Designing a minibinder for bacterial D-beta-D-heptose 1-phosphate adenylyltransferase

This site poses a problem of mixed chemistry. A helical stretch rich in leucine and isoleucine lies beside loops that present charged side chains and backbone groups. A binder has to cover nonpolar surface while replacing the hydrogen bonds that polar groups lose when water is displaced. The target is bacterial D-beta-D-heptose 1-phosphate adenylyltransferase, and the binder is a 63-residue protein with four helices.

Target sequence: MGKLCRSDAELQCELEPLRRAGKQIVTTNGCFDIVSYAHLVMLREAKSQGEILVVGVNSDLSVNKLKGPTRPIRPELERASIIAAFDIVDFVILFDEKDCTDFVTRVRPNVHVNDASYGEDCIESQAVKECGGRLYLVPKFEWESNTQLLERIKTLL

Starting binder: SELVDLVRQVFKNPKKRVQFLDLLFIDFGSDDLVDYVHDEVKAFDPELYEELIAAIREWRDAQ

This is the structural model for those sequences.
């Protein structure tokens, strides 16, 4: 069961002894507003890349900047708490920035994990490189297809 | 766009709008599918996009 850290200082206090012990620290991030099986697959792949999984969750402010005025649907503490409940997640922290570059820089992970659709040239790729980490791209998992959505909408007509 | 045509039809009926938003945000949707709907409607029917945004705000406030 993961810990929802209330601040960067609290997170760093947790990570320092793990870093000194040589533990492999993995990051991933997301809005996690409408949590799906695809999120679980991504989190499992991320955990497989190391020993300590730190998940950055976009705050309500960050989601609004990124997705516009209709998002998030769920408040940030609910979203972060749901992610922390996964047994494969070790730490969760909210971030206010529009993108995860500063989160990655603060954690200094050994591995940062994205969905393959972001590509090797994602905005945070330089931050990962500068902290000596590597980027890991999870193959896109297609459980909720556009076709299935169209069929469901048709049932309303 | 087939999606946009379907959303346009749904938006003719206030009851179906609510059912669609329940489907999208509660019953079936995902972050990726919500993004798909927003991107497609915005690209192909900006006027419907403004209706969609307004409907989502109203739906969220009613929750």
């Amino acid at each position: 069961m993961g810990k929802l850290c209330r601040s960067d200082a609290e997170l760093q206090c947790e990570l320092e002894p793990l870093r000194r012990a040589g533990k492999q620290i993995v990051t991933t991030n997301g809005c996690f507003d409408i949590v799906s099986y695809a999120h679980l697959v991504m989190l499992r792949e991320a955990k497989s890349q190391g020993e300590i999984l730190v998940v950055g969750v976009n705050s309500d402010l960050s989601v609004n900047k990124l997705k516009g005025p209709t998002r998030p649907i769920r408040p940030e503490l609910e979203r972060a708490s749901i992610i922390a409940a996964f047994d494969i997640v070790d730490f969760v922290i909210l971030f206010d920035e529009k993108d995860c570059t500063d989160f990655v820089t603060r954690v200094r992970p050994n591995v940062h994990v994205n969905d393959a659709s972001y590509g090797e040239d994602c905005i945070e790729s330089q931050a990962v490189k500068e902290c000596g980490g590597r980027l890991y791209l999870v193959p896109k998992f297609e459980w909720e297809s556009n076709t299935q959505l169209l069929e469901r909408i048709k049932t309303l007509l | 766009s087939e999606l946009v045509d379907l959303v346009r039809q749904v938006f003719k009926n206030p009851k179906k709008r609510v059912q669609f938003l329940d489907l999208l945000f509660i019953d079936f949707g995902s972050d990726d599918l919500v993004d798909y709907v927003h991107d497609e409607v915005k690209a192909f029917d900006p006027e419907l996009y403004e209706e969609l945004i307004a409907a989502i705000r109203e739906w969220r406030d009613a929750q």

All structures and binding effects described here are computed predictions, not measurements. Each variant is built on the reference, the best design so far, and its substitutions carry forward only if it becomes the new reference.

1. Does L3A make this binder stickier to the target? Prediction: yes, stickier. In binder helix 1, Leu3 rests against target Leu150, which the smaller alanine only grazes. Binder Glu2 trades its salt bridge with target Lys154 for a hydrogen bond to Thr147, and binder Phe20 reaches target Leu157. Removing bulk may let the helix settle differently. This variant becomes the reference.

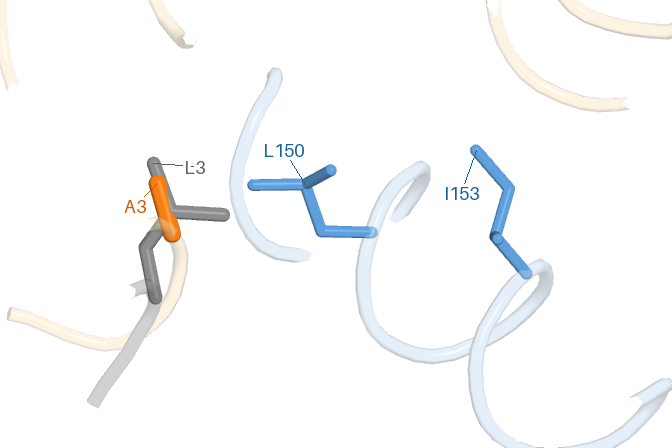
L3A beside target Leu150 and Ile153, with the old side chain gray, the new one orange and target residues blue. These views use one predicted model apiece and draw its polar contacts as dashes; a bond that most other predictions lack is treated as absent in the text.

2. True or false: D31E weakens binding to the target. Prediction: true, it becomes weaker. Binder Asp31, in helix 3, hydrogen-bonds to the target backbone at Phe32, Asp33 and Ile34, and also to His39. Glutamate keeps the bond to target Asp33 and a salt bridge with Arg71 but loses the other hydrogen bonds. Its extra methylene seems to fit this loop poorly in the present reference.

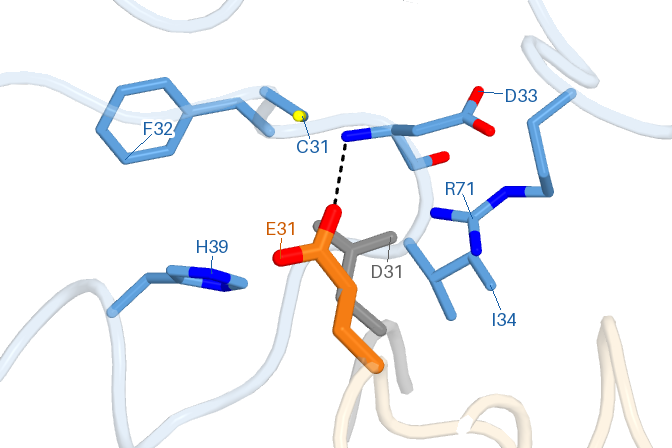
D31E among target Phe32, Asp33, Ile34, His39 and Arg71.

3. Were the binder to carry N13D, how would it fare against the target? Prediction: likely on par with the reference. Binder position 13 lies in a loop, where neither asparagine nor aspartate keeps a lasting contact with the target. The added charge is probably too distant to matter.

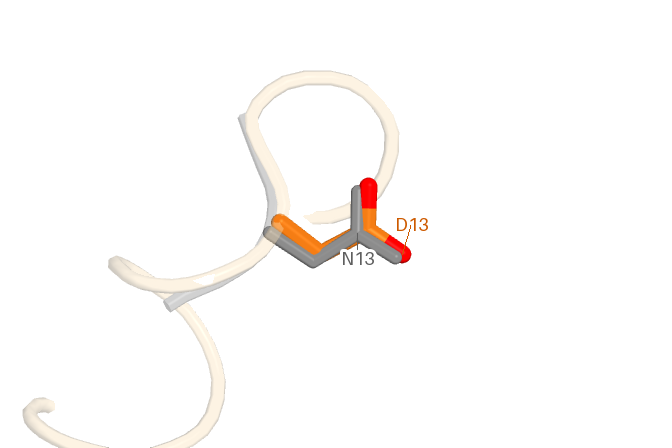
N13D, with no target residue close enough to be drawn.

4. Is the L33D variant a gain or a loss for binding? Prediction: seemingly a large loss. Binder Leu33, in helix 3, nestles against target Asn146, Leu149 and Leu150. With aspartate, the binder cannot be placed reliably on the target. A plausible cause is the cost of stripping water from a carboxylate beside leucines that offer it no partner.

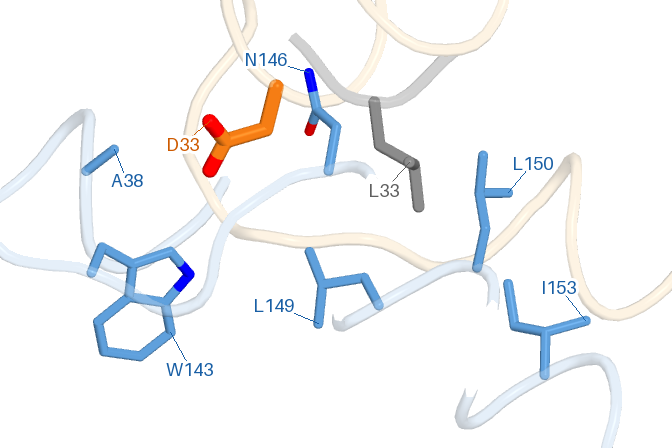
L33D laid onto the reference pose, near target Asn146, Leu149 and Leu150.

5. Are Y36W and I53V together likely to harm binding? Prediction: no, likely neutral. In binder helix 3, Trp36 keeps the tyrosine's contacts with target Asn146 and Leu150 and adds Leu149. In helix 4, binder Val53 touches target Pro69 as well as Thr70. Losses may offset these additions, since binder Glu2 leaves target Thr147 and binder Leu33 leaves target Leu150.

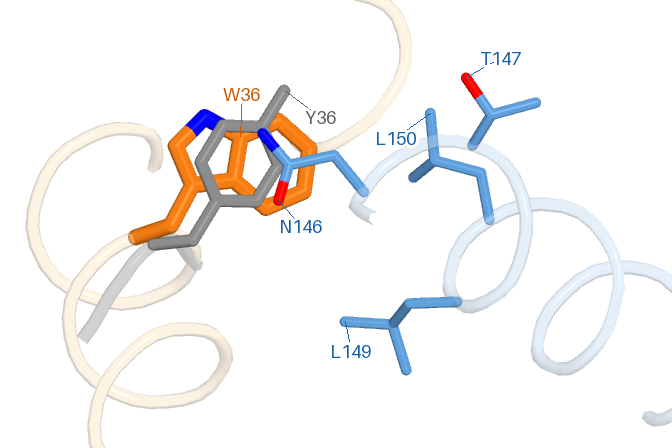
Y36W beside target Asn146, Thr147, Leu149 and Leu150.

6. Do V34L and D35T make this binder stickier? Prediction: no, much less sticky. Both lie in binder helix 3. Leucine keeps the valine's contact with target Ile34 and adds Arg71, but threonine gives up the aspartate's salt bridges to target Lys67 and Arg71. Lost charge pairing is a likely cause, though the larger leucine may contribute.

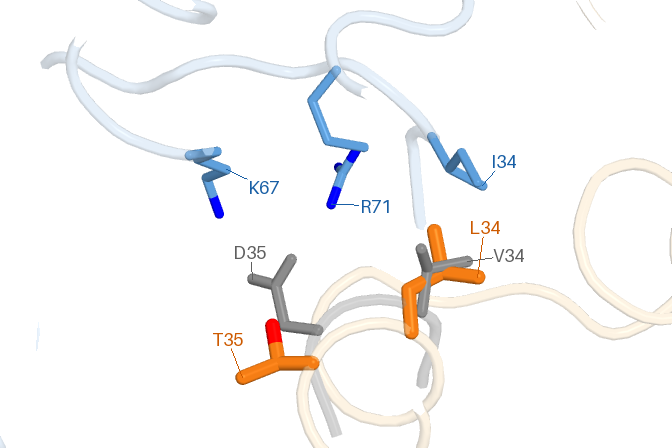
V34L and D35T with target Ile34, Lys67 and Arg71.

7. True or false: F25T makes this a weaker binder. Prediction: true, it becomes weaker. Binder Phe25, in helix 2, lies against target Ile34 and Ile73, whereas threonine only brushes Ile34. A short, polar side chain probably cannot cover these isoleucines as the ring does.

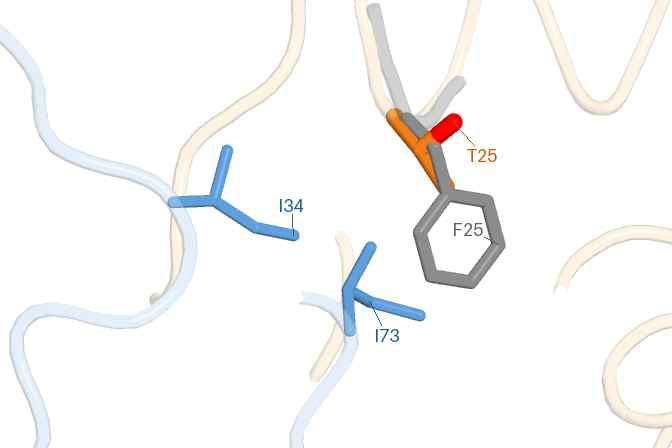
F25T beside target Ile34 and Ile73.

8. Were the binder to carry F25S and S30T, how would it fare? Prediction: likely far worse than the reference. The binder loses the ring that spans target Ile34 and Ile73, and gains a methyl group at loop position 30, which previously just skims target Ile34 and Ser36. No dependable bound arrangement emerges. Losing the ring fits the F25T result, but S30T may add to the damage.

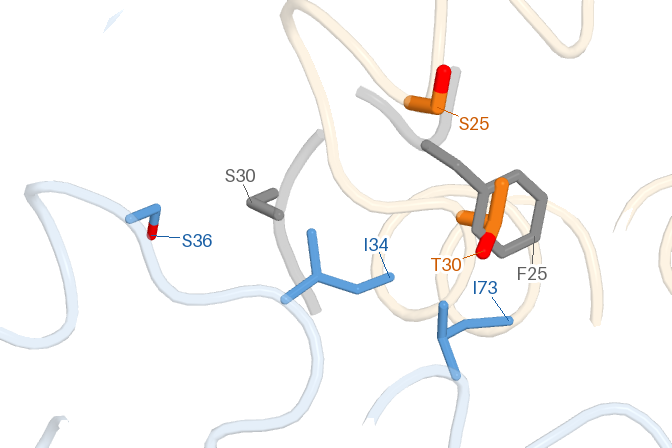
F25S and S30T laid onto the reference pose, near target Ile34, Ser36 and Ile73.

9. Is the variant with D35L and H38Y a gain or a loss for binding? Prediction: seemingly a large loss. In the reference's helix 3, Asp35 pairs with target Lys67 and Arg71, and binder His38 hydrogen-bonds to target Thr70. The variant's placement is too uncertain to assign contacts. As in variant 6, removing an acid that faces positive charges is suspect, though again it is not isolated.

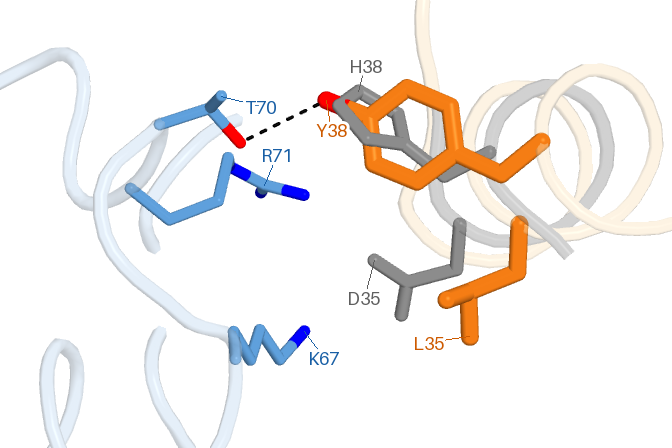
D35L and H38Y with target Lys67, Thr70 and Arg71.

10. Are E2K and I53M likely to harm binding? Prediction: no, likely neutral. In binder helix 1, Lys2 still touches target Thr147 but lacks the glutamate's hydrogen bond. In helix 4, binder Met53 meets target Thr70 as isoleucine does. Both positions appear tolerant, even of a charge reversal at position 2.

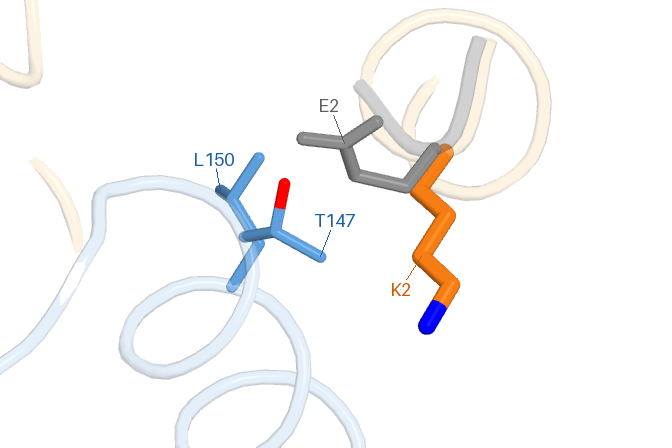
E2K beside target Thr147 and Leu150.

11. Does I56L make this binder stickier? Prediction: no, less sticky. Either side chain reaches target Thr70 from binder helix 4. With leucine, however, binder His38 loses its hydrogen bond to that threonine, and binder Asp31 loses its bond to target His39. Moving the side chain's branch point may disturb how helix 3 sits.

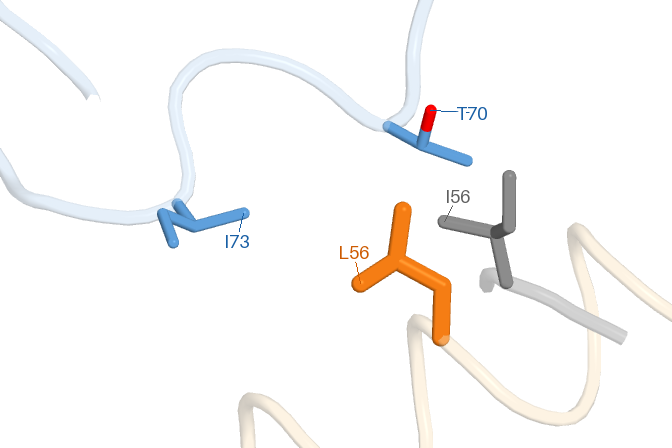
I56L beside target Thr70 and Ile73.

12. True or false: F28V, D31E, R57L and R60K together weaken binding. Prediction: false, it becomes stronger. Binder Val28, in a loop, keeps the phenylalanine's contacts with target Arg152 and Ile153 and exchanges Leu156 for Leu149. Binder Glu31 now retains the hydrogen bonds to target Ile34 and His39 that it loses in variant 2, and avoids the aspartate's close approach to the negative charge of target Asp33. In helix 4, binder Leu57, like the arginine, hardly meets the target, while binder Lys60 bonds to the target backbone at Thr70 and Pro72 instead of Pro69 and Thr70. The fit of glutamate apparently depends on its surroundings, and no single substitution can take the credit. This variant becomes the reference.

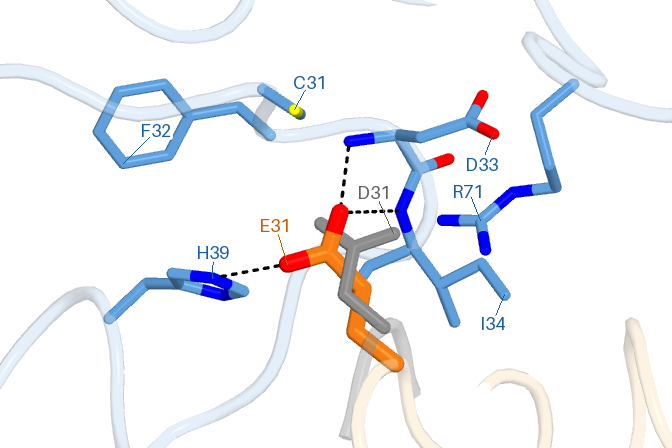
D31E among target Phe32, Asp33, Ile34, His39 and Arg71.

13. Were the binder to carry K16I and L33V, how would it fare? Prediction: likely far worse than the reference. In helix 2, binder Ile16 replaces a hydrogen bond to the backbone of target Leu157 with nonpolar contacts to Leu156 and Leu157. Binder Val33 still reaches target Leu149 but loses Asn146 and Leu150. Valine may be too short to fill this spot, though K16I could share the blame.

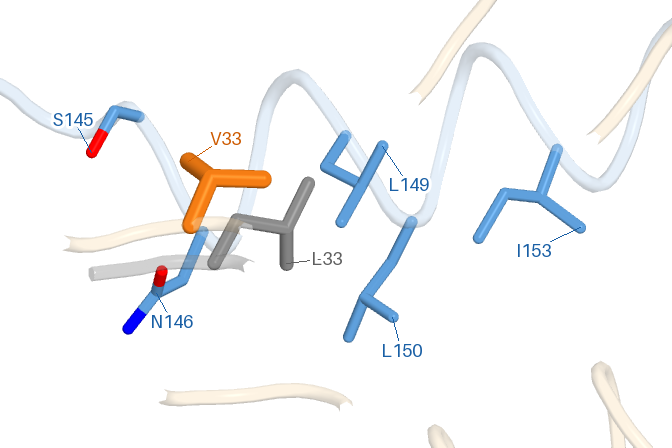
L33V near target Asn146, Leu149, Leu150 and Ile153.

14. Is the variant with L23I, F25L, E31D and K60R a gain or a loss? Prediction: seemingly a loss. Binder Ile23, in helix 2, and Arg60 keep their predecessors' contacts. Binder Leu25 holds target Ile73 but loses Ile34, and binder Asp31 loses the hydrogen bond to target His39 while bringing its charge near target Asp33. Thinner nonpolar coverage and repulsion may both contribute.

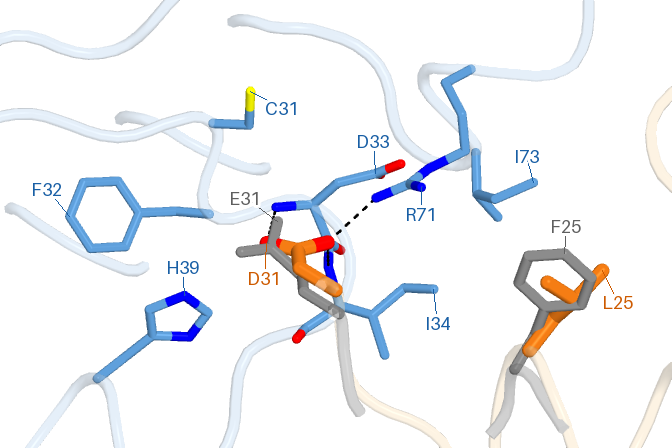
E31D and F25L with target Asp33, Ile34, His39, Arg71 and Ile73.

15. Are L6A, F20M, E31D and L33P likely to harm binding? Prediction: yes, likely very harmful. In the reference, binder Leu6 (helix 1), Phe20 (helix 2) and Leu33 all rest on the target stretch from Asn146 to Leu157, while binder Glu31 holds the loop at target Asp33. The variant has no trustworthy placement. Proline lacks a backbone NH and cannot match leucine's reach, so it may compromise helix 3, but the substitutions' effects cannot be separated.

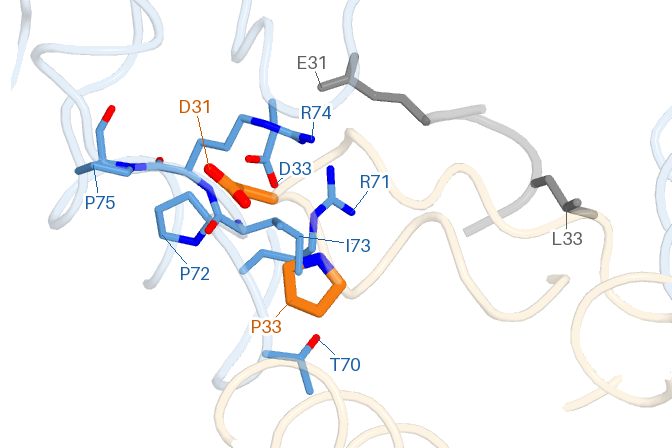
E31D and L33P laid onto the reference pose, with target Asp33, Thr70, Arg71 and Ile73.

16. Do V10A, K16A, D32T and V37D make this binder stickier? Prediction: no, much less sticky. In the reference, binder Lys16 bonds to the backbone of target Leu157, and binder Asp32, in helix 3, pairs with target Lys140. Binder Val10 and Val37 lightly touch target Leu157 and Leu150, respectively. The variant yields no convincing complex, perhaps because polar partners are removed while a charge enters a nonpolar position in helix 3.

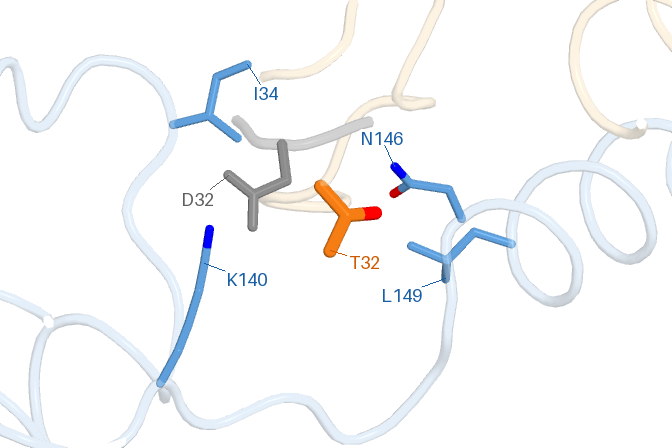
D32T laid onto the reference pose, near target Ile34, Lys140, Asn146 and Leu149.

17. True or false: H38Y makes this a weaker binder. Prediction: false; its binding barely shifts. Binder Tyr38 preserves the histidine's hydrogen bond to target Thr70 and also leans against that residue. This tolerance points toward D35L as the problem in variant 9, although the reference has changed since then.

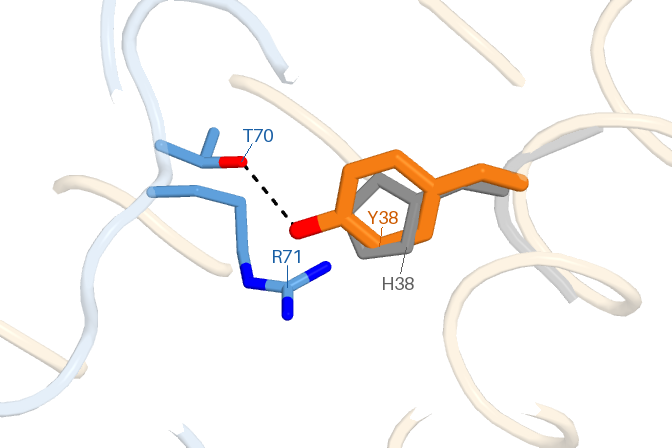
H38Y beside target Thr70 and Arg71.

18. Were the binder to carry E2N, L23V, V28Y and I56Q, how would it fare? Prediction: likely far worse than the reference. Binder Asn2 and Gln56 stay in touch with target Thr147 and Thr70, respectively. Binder Val23 loses target Leu156 and Leu157, and binder Tyr28 leaves target Leu149, Arg152 and Ile153 for Leu156. Binder Glu31 also loses its salt bridge to target Arg71, suggesting that a poor fit along the target helix spreads across the interface.

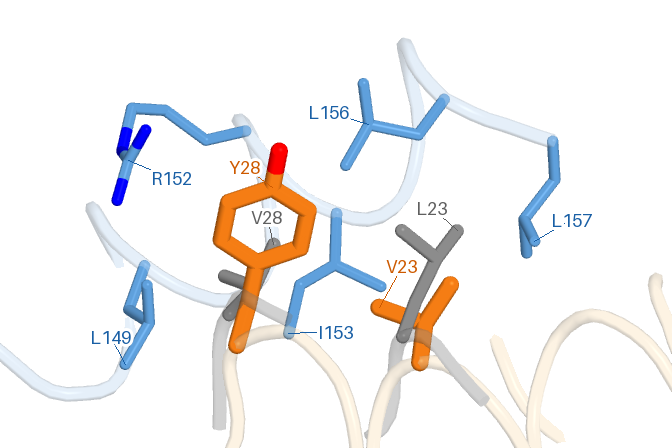
V28Y and L23V with target Leu149, Arg152, Ile153, Leu156 and Leu157.

19. Is the variant with Q9E and I53V a gain or a loss? Prediction: seemingly a gain. Binder position 9, in helix 1, has no lasting target contact before or after, and binder Val53 meets target Pro69 and Thr70 just as isoleucine does. Binder Glu31 even loses its hold on target Ile34, so the contacts do not explain the improvement. This variant becomes the reference.

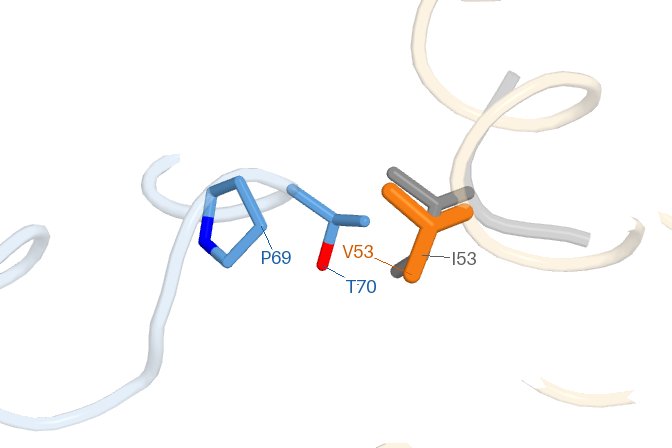
I53V beside target Pro69 and Thr70.

Variant 19 is the best design overall. It carries L3A, Q9E, F28V, D31E, I53V, R57L and R60K, has a confidently modelled interface, and is predicted to bind far better than the start.

Final binder: SEAVDLVREVFKNPKKRVQFLDLLFIDVGSEDLVDYVHDEVKAFDPELYEELVAAILEWKDAQ

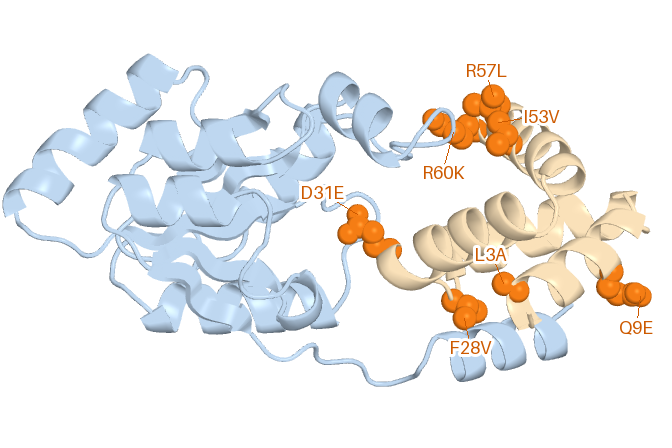
The final complex, with the target pale blue, the binder pale orange and side chains that differ from the start as orange spheres.

Along the target stretch from Leu149 to Leu157, the predictions favor nonpolar side chains of fitting size: binder Leu33, supported by Phe20, Leu23 and Val28, with a small alanine at position 3. They also favor binder Phe25 over smaller residues beside target Ile73.

On the polar side, they favor acids in binder helix 3, with Asp35 facing target Lys67 and Arg71, and binder Asp32 facing target Lys140. The acid at binder position 31 engages the target's loop backbone and Arg71, and its preferred length seems to depend on the rest of the design. Binder positions 38 and 53, near target Thr70, accept some variety, while position 56 prefers isoleucine to leucine.

The changes to avoid, on these predictions, are a charge at binder position 33 and a small polar residue at 25. Shortening binder Leu33 or removing the acid at 35 also looks risky, although that evidence comes from combined substitutions.